# Mutations in a nanobody designed against Mini-ribonuclease 3

The target was Mini-ribonuclease 3 from a Tissierellia bacterium.

Target sequence: MGPKLAPVNRYSPLQLAYLGDGVYELYIRRYLLSQGFFSPGKLNKLAKNYVAAPAQSRVYLEIEERLSEEEKGFLRRGRNAKGGPGPASASAGEYRRATGLECLIGGLYVQGRQERIEEIMEMALEVLGKDYEEVE

Starting nanobody, numbered sequentially along the chain: QVQLVESGGGLVQAGGSLRLSCAASGSILAFSASGWYRQAPGKERELVAAILSLSGITYYADSVKGRFTISRDNAKNTVYLQMNSLKPEDTAVYYCAAESPFRSTDYWGQGTQVTVSS

Folding the sequences together gives this model.
Amino acid sequence: MGPKLAPVNRYSPLQLAYLGDGVYELYIRRYLLSQGFFSPGKLNKLAKNYVAAPAQSRVYLEIEERLSEEEKGFLRRGRNAKGGPGPASASAGEYRRATGLECLIGGLYVQGRQERIEEIMEMALEVLGKDYEEVE
Amino acid sequence: QVQLVESGGGLVQAGGSLRLSCAASGSILAFSASGWYRQAPGKERELVAAILSLSGITYYADSVKGRFTISRDNAKNTVYLQMNSLKPEDTAVYYCAAESPFRSTDYWGQGTQVTVSS
């Protein structure tokens, strides 16, 4: 455990998404390294397929029904939060849903719910595995 | 809750072939690896073959190298073990297994019996 964090309700949805962005990416990087790829260029290319807003938006949509009411709350608050302009390569809806997913992961992290994060990250791999069959 | 279901076991004469199948309840790309273990009576469970989920890198036990081939069909969420040139010492219960990328527990099938008669 790192430095102590305040209770989750003290953070805005965008602060939780800020944290969740890093946590989500850490899990994806761990997965990709486990696959025996050694080229940093290959690793970076593959990671974008999981971490980019369109990918995170698909995860949001596919897993939402499998979440508790509290977890759905994190998704909605992150999706509905007023943020800056999204990346040019993503629709506004995709960017907002990606923020929602990151808010969920950040919220769970502040709550110390590591096992739940692991479950959700496995769901993300399941959802996004369908895309790799089509791309390569 | 991931479920793995094996099929394709049975009785075969030495020199013959069998193909084992392992159907997963979800995408096999959600695992870091999947593969086959076997256990003969009185012996420890041993790895037979494995395939990494995304890269497709394969590993084989020395005792089966050149005779067995692991493969997968991502569309069917199924992993296969093609077993050729079977020997009586290949007789065992064969288990499908999948490795979680993040959790400490692995997933296991129920096992399928392979019996090779001389």
């Amino acid at each position: 455990m790192g430095p102590k964090l305040a209770p989750v309700n003290r953070y805005s949805p965008l602060q939780l998404a800020y944290l969740g962005d890093g946590v989500y990416e850490l899990y994806i990087r761990r997965y990709l390294l486990s696959q025996g790829f050694f080229s940093p260029g290959k690793l970076n290319k593959l990671a974008k397929n999981y971490v980019a807003a369109p990918a995170q938006s698909r995860v949001y949509l596919e897993i939402e029904e499998r979440l508790s009411e509290e977890e759905k709350g994190f998704l909605r608050r992150g999706r509905n939060a007023k943020g800056g302009p999204g990346p040019a390569s993503a629709s506004a809806g995709e960017y907002r849903r990606a923020t929602g997913l990151e808010c969920l992961i950040g919220g769970l992290y502040v709550q110390g719910r590591q096992e739940r994060i692991e479950e959700i990250m496995e769901m993300a791999l399941e959802v996004l595995g369908k895309d790799y069959e089509e791309v390569e | 809750q991931v479920q793995l279901v094996e099929s394709g076991g049975g009785l075969v004469q030495a020199g013959g072939s069998l193909r084992l199948s392992c159907a997963a309840s979800g995408s096999i790309l959600a695992f870091s690896a999947s593969g086959w273990y076997r256990q003969a009576p009185g012996k420890e469970r041993e790895l037979v073959a494995a395939i990494l989920s995304l890269s497709g890198i394969t590993y084989y036990a020395d005792s089966v190298k050149g005779r067995f081939t692991i493969s997968r069909d991502n569309a069917k969420n199924t992993v296969y073990l093609q077993m050729n040139s079977l020997k009586p010492e290949d007789t065992a219960v064969y288990y499908c297994a999948a490795e979680s990328p993040f959790r400490s527990t692995d997933y296991w099938g129920q096992g399928t019996q392979v019996t090779v008669s001389s």

All structures and effects were computed rather than measured, with each effect obtained by comparing predicted interfaces.

## CDR2 and its neighboring loops

The first variant changed Ser55 to Leu in CDR2. The serine had hydrogen-bonded with target Gln35 and rested against target Phe37. Predicted binding was essentially unchanged, and the starting design remained the parent sequence. Leucine gave up the hydrogen bonds but lay against target Phe38 and Tyr132, so nonpolar contact may have offset the polar loss.

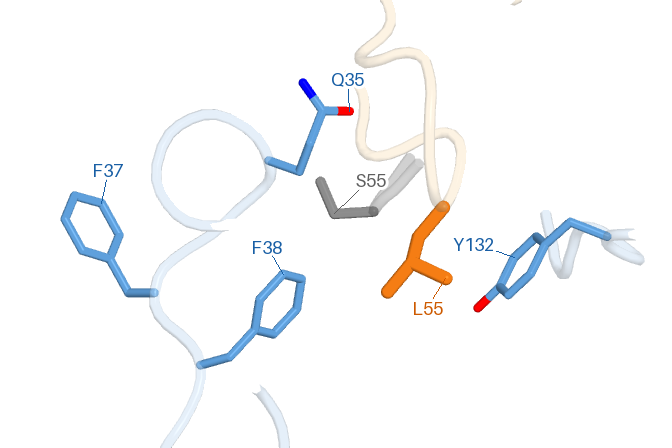
Ser55 to Leu beside target Gln35, Phe37, Phe38 and Tyr132, with the old side chain in gray, the new one in orange and target residues in blue. Here and below, any dashes link polar atoms that lie close in one sampled model; the discussion ignores those that don't recur across predictions.

The next variant combined Phe31 to Leu in CDR1 with Leu52 to Phe and Ser55 to Ala in CDR2. Binder Phe31 had only grazed target Tyr31, while Leu52 and Ser55 both met target Gln35. The calculation disfavored this set. Leu31 stayed marginal, Phe52 still touched Gln35, and Ala55 contacted only target Phe38. Alanine may have been too small to make up for the lost hydrogen bonds, although the other mutations could have contributed.

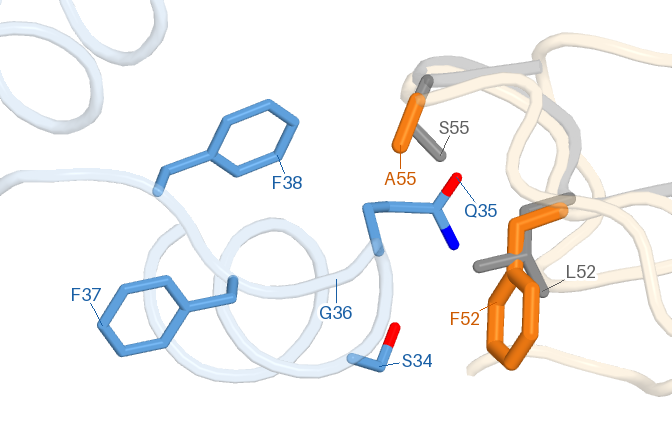
Ser55 to Ala and Leu52 to Phe near target Ser34, Gln35, Phe37 and Phe38.

In CDR3, Ser100 to Thr, Arg103 to Ile and Tyr107 to Lys were made together. Ser100 and Tyr107 had hydrogen-bonded to target Glu122, and Arg103 had formed a salt bridge with target Glu119. These mutations were predicted to weaken binding. Thr100 and Lys107 made little or no contact, and Ile103 lay against the glutamates with a backbone hydrogen bond to Glu122. A hydrocarbon side chain cannot pair with a carboxylate, so this acidic patch was probably less well satisfied.

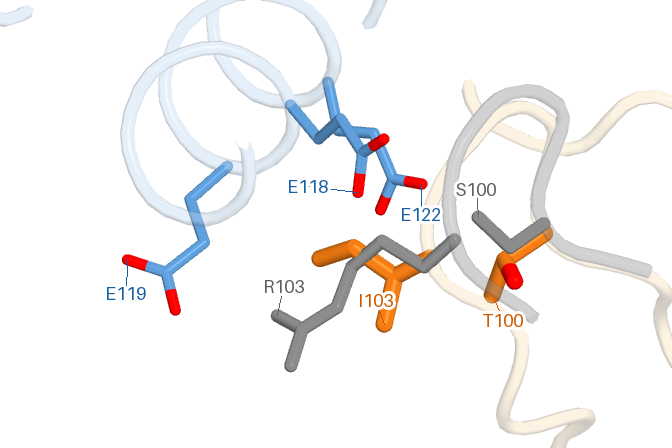
Arg103 to Ile and Ser100 to Thr facing target Glu118, Glu119 and Glu122.

Another variant carried Leu29 to Ile, Phe31 to Ile and Leu54 to Ile. Leu29 had touched target Gly129 and made a backbone hydrogen bond to target Tyr31, which binder Phe31 skimmed. Leu54 had nestled among target Tyr31, Gln35, Phe37 and Tyr132. The combination was expected to reduce affinity sharply. Ile29 lost both of its predecessor's interactions, Ile31 remained peripheral, and Ile54 no longer reached Phe37 or Tyr132. Isoleucine branches closer to the backbone than leucine, which may have spoiled the fit at one or more sites.

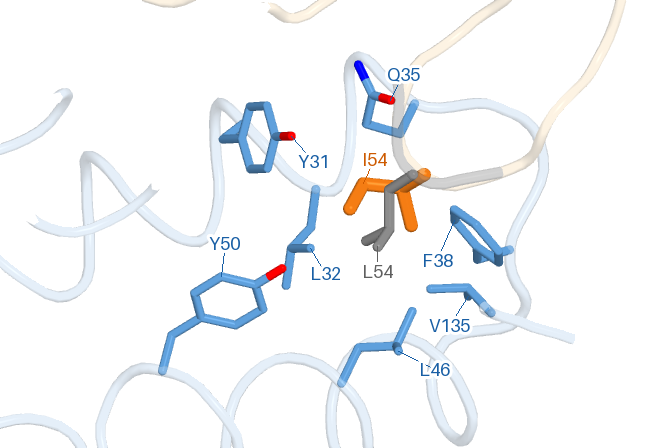
Leu54 to Ile among target Tyr31, Leu32, Gln35, Phe38, Leu46 and Tyr50.

Ser55 to Thr was then combined with Ser100 to Tyr and Pro101 to Glu. The serines had bonded to target Gln35 and Glu122, respectively, and Pro101 had sat against target Tyr31 and Glu122. This variant was strongly disfavored by the calculation, which could not place the nanobody reliably. Crowding by tyrosine or repulsion between the new glutamate and Glu122 was plausible, but no contacts were available to check.

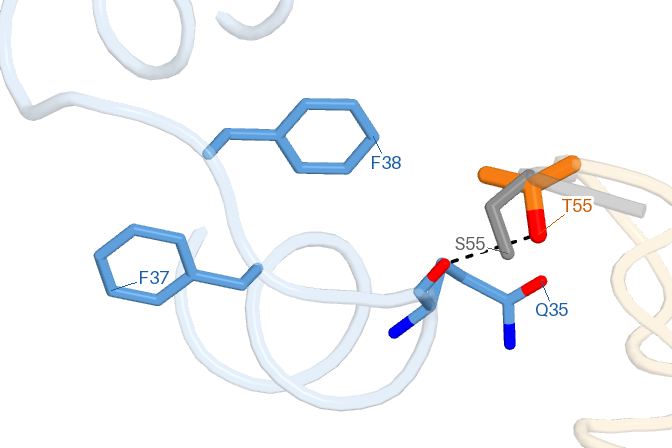
Ser55 to Thr with target Gln35, Phe37 and Phe38.

## CDR1 beside target Ser34 and Gln35

Ser32 to Ile altered a binder residue that had engaged target Gln35 through a backbone hydrogen bond. The mutation was expected neither to help nor to hurt and was not retained. Isoleucine kept that bond and added contact with target Ser34, though small contacts elsewhere shifted. Extra nonpolar bulk apparently offered little here.

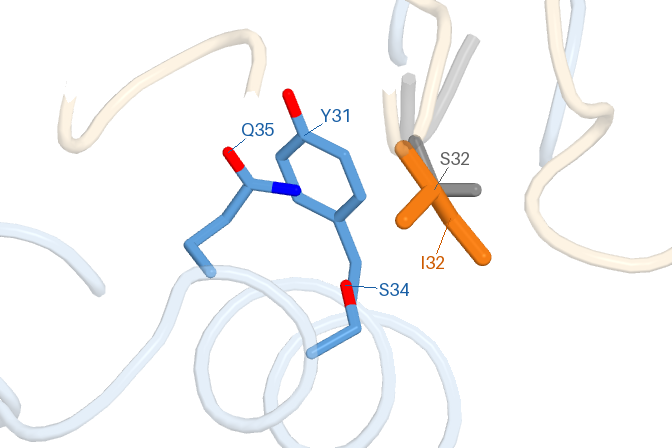
Ser32 to Ile next to target Tyr31, Ser34 and Gln35.

Ser32 to Lys replaced the same serine, again at the backbone link to target Gln35. It was predicted to strengthen binding, and this variant became the parent sequence. Lysine preserved the bond and touched target Ser34, just as isoleucine had, so the contacts did not explain the difference. Its positive charge may have complemented the target's glutamate-rich surface from a distance.

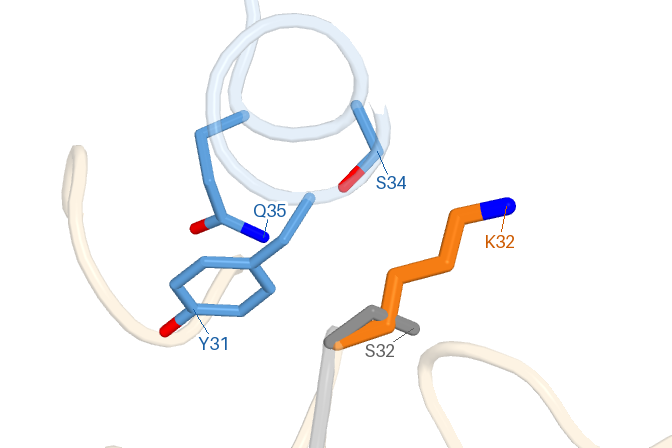
Ser32 to Lys next to target Tyr31, Ser34 and Gln35.

## CDR3 between the target helices

Phe102 to Met was tested alone. The binder's ring had lain across two target helices, touching Tyr27 and Tyr31 on one and Glu118, Met121, Glu122 and Leu125 on the other. A large drop in affinity was predicted. Methionine kept most of these neighbors but lost Tyr31. A slender, flexible side chain probably filled the site less well than a flat ring that can pack against tyrosines.

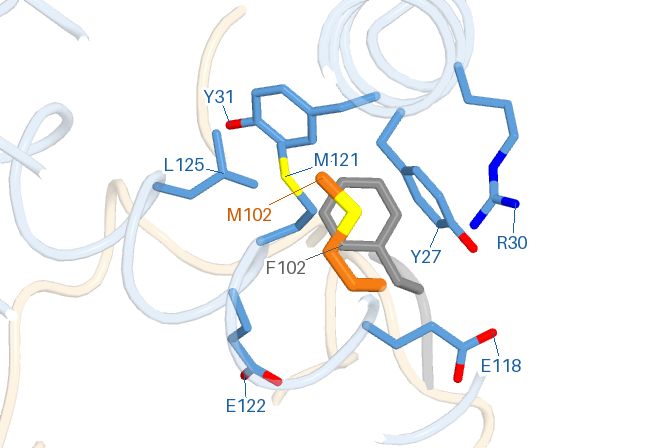
Phe102 to Met amid target Tyr27, Tyr31, Glu118, Met121, Glu122 and Leu125.

## The rim of the interface

One variant joined Ala30 to Gly, Leu52 to Lys and Ser104 to Pro. Ala30 had touched target Leu125 and Glu126, Leu52 had touched target Gln35, and Ser104 had no persistent partner. The calculation showed no clear preference, so the parent sequence was kept. Gly30 only brushed the target, Pro104 made no lasting contact, and Lys52 added a hydrogen bond to the backbone of target Ser34. Small gains and losses may have cancelled.

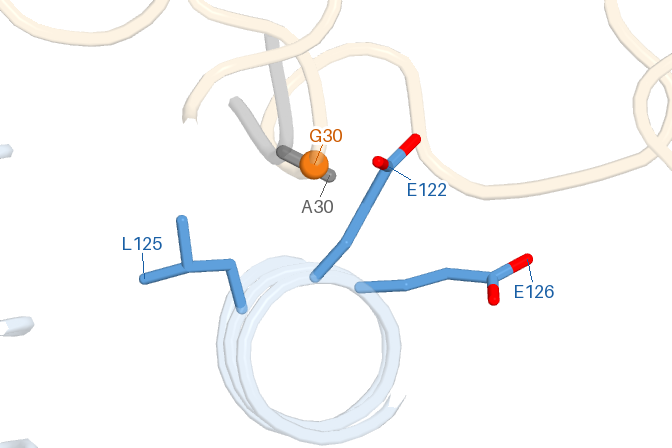
Ala30 to Gly opposite target Glu122, Leu125 and Glu126.

Ser27 to Leu, Ser53 to Ala and Ser100 to Asn involved all three binder loops. These serines had contacted target Gly129, Gln35 and Glu122, respectively. Expected affinity stayed about level. Leu27 extended to target Lys130, and Ala53 kept the backbone bond to Gln35, which needs no hydroxyl. Asn100 and binder Tyr107 no longer hydrogen-bonded to Glu122, but binder Arg103 gained interactions with it and with target Glu119, possibly in compensation.

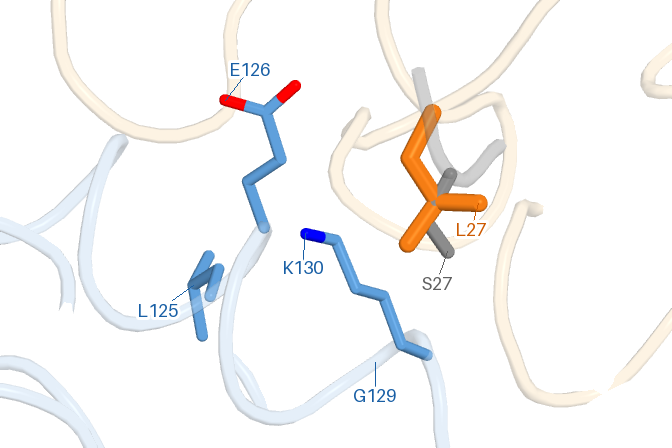
Ser27 to Leu near target Leu125, Glu126, Gly129 and Lys130.

Leu52 to Lys was next made by itself, replacing the leucine that rested on target Gln35. It had no appreciable effect on predicted binding and was not adopted at this stage. Lysine again touched Gln35 and bonded to the backbone of target Ser34. An exposed hydrogen bond competes with water, which could explain its small value.

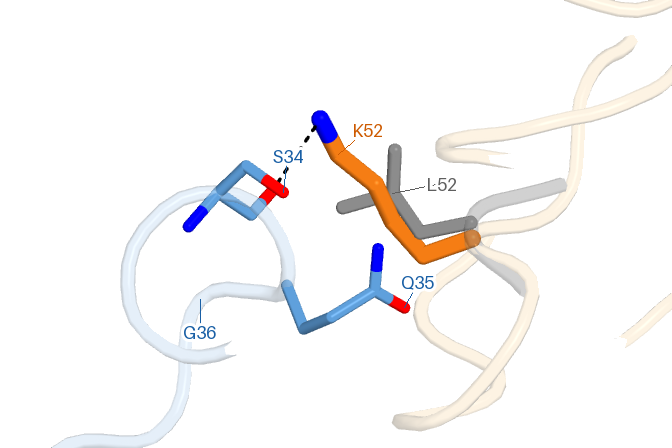
Leu52 to Lys beside target Ser34, Gln35 and Gly36.

## Contacts with the target's aromatic residues

Leu54 to Phe, Ser55 to Val and Phe102 to Leu formed the next variant. Leu54 and Ser55 had met target Gln35 and Phe38, with Leu54 also reaching target Tyr132, while Phe102 spanned the two helices. The set was expected to hurt severely, and no dependable complex emerged. Removing the ring at binder position 102 may have mattered, as it had with methionine, but the CDR2 changes could not be excluded.

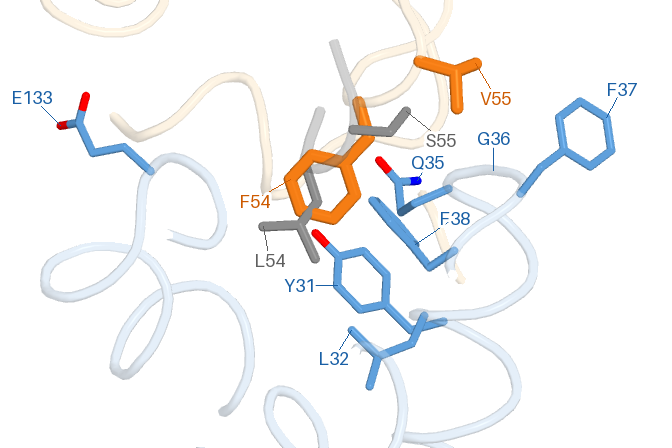
Leu54 to Phe and Ser55 to Val around target Tyr31, Gln35, Phe37 and Phe38.

Phe102 to Leu was also combined with Ser53 to Gly and Ser100 to Asp. Alongside the ring's contacts between the helices, the serines had supplied hydrogen bonds to target Gln35 and Glu122. Predicted binding was again much weaker, with no trustworthy placement of the nanobody. The missing ring was a likely contributor, and aspartate may also have been repelled by Glu122.

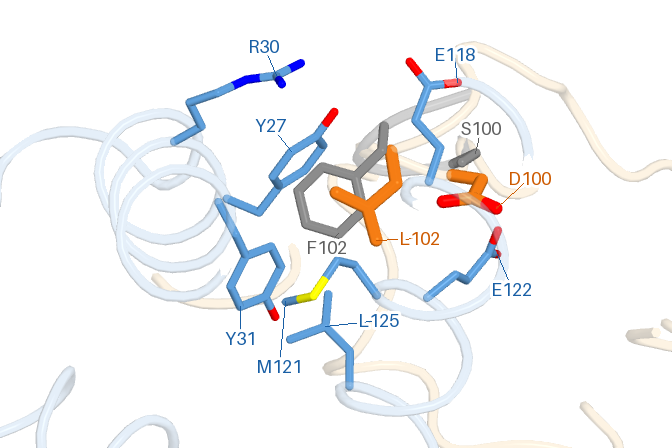
Phe102 to Leu and Ser100 to Asp, overlaid on the parent's pose, with target Tyr27, Tyr31, Met121, Glu122 and Leu125.

Leu29 to Val shortened a CDR1 residue that had touched target Gly129 and Tyr132 and made a backbone bond to target Tyr31. The calculation neither favored nor disfavored it. Valine lost Tyr132 but kept the other interactions, suggesting that leucine's full reach was unnecessary. It also showed that branching near the backbone could be tolerated at this position.

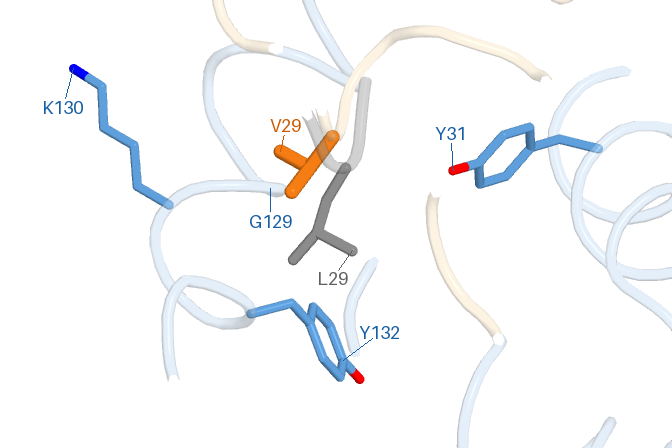
Leu29 to Val near target Tyr31, Gly129, Lys130 and Tyr132.

## Around the glutamate-rich helix

Tyr107 to Asn replaced a CDR3 side chain that had hydrogen-bonded to target Glu122. Little change in affinity was expected, and the parent sequence stood. Asn107 had no stable contact, and binder Ser100 also lost its bond to Glu122, while binder Arg103 gained a backbone bond to it. The glutamate appeared able to exchange partners at little cost.

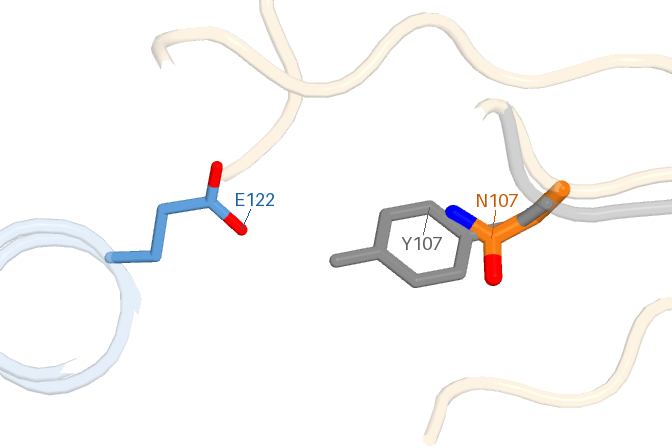
Tyr107 to Asn with target Glu122.

Ala30 to Gly and Leu52 to Lys were then combined with Asp106 to Thr. Ala30 had met target Leu125 and Glu126, Leu52 had met target Gln35, and Asp106 had no regular contact. The calculation favored this variant, and all three mutations entered the parent sequence. Gly30 made only faint contact, Lys52 bonded to the backbone of target Ser34, and binder Arg103 gained a salt bridge to target Glu119. Thr106 had no steady partner. Because the earlier, neutral variant with Pro104 had shown the same changes, the contacts did not account for the gain. Removing a negative charge from CDR3 may have helped, but Asp106 to Thr was never tested alone.

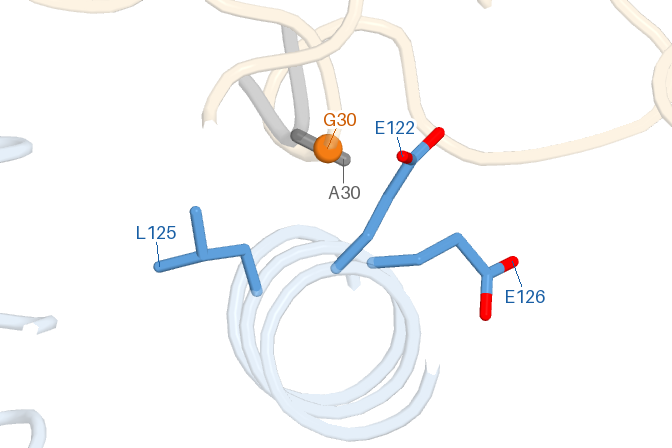
Ala30 to Gly against target Glu122, Leu125 and Glu126.

Ile28 to Leu, Ser53 to Thr and Ser104 to Pro were introduced together. Of the old residues, only Ser53 had consistently engaged the target, through a backbone bond to Gln35. This variant was expected to hurt binding and was dropped. Thr53 kept the bond, and Leu28 and Pro104 had no steady contacts. However, binder Leu29 and Pro101 lost their interactions with target Tyr31, and binder Lys32 left target Ser34, suggesting an indirect shift of the loops.

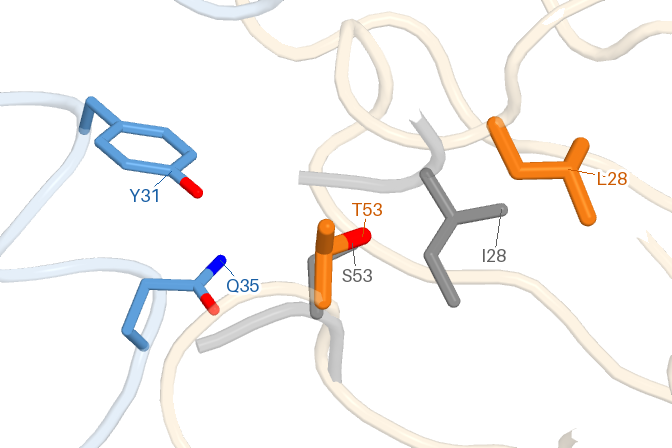
Ser53 to Thr and Ile28 to Leu with target Tyr31 and Gln35.

## What the predictions favored

The best design carried Ala30 to Gly, Ser32 to Lys, Leu52 to Lys and Asp106 to Thr. Its interface was modelled with confidence, and it was predicted to bind more strongly than the starting nanobody.

Final sequence: QVQLVESGGGLVQAGGSLRLSCAASGSILGFKASGWYRQAPGKERELVAAIKSLSGITYYADSVKGRFTISRDNAKNTVYLQMNSLKPEDTAVYYCAAESPFRSTTYWGQGTQVTVSS

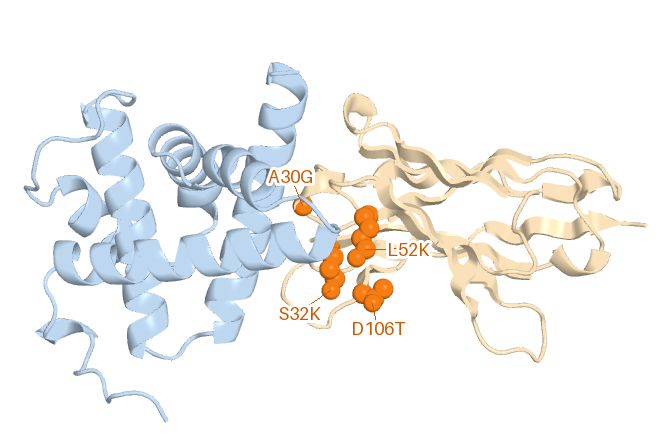
The final complex, with the target in pale blue, the nanobody in pale orange and side chains that differ from the start as orange spheres.

The predictions most clearly favored an aromatic ring at binder position 102, between target Tyr27, Tyr31, Met121 and Leu125. Every variant lacking that phenylalanine fared much worse. Target Gln35 formed a second anchor, with hydrogen bonds from binder positions 32, 53, 54 and 55, mostly involving backbone. Leucine appeared to suit position 54 and serine or leucine position 55, although the alternatives were tested only in combinations.

Toward target Glu119 and Glu122, the results were consistent with keeping Arg103 and making the binder more positive. Lys32 was the only mutation predicted to help on its own, while binder positions 29, 52 and 107 tolerated the single substitutions tried. The predictions argued against nonaromatic replacements for Phe102 and, less certainly, against acidic residues at binder positions 100 and 101 or changes that draw the loops away from target Tyr31.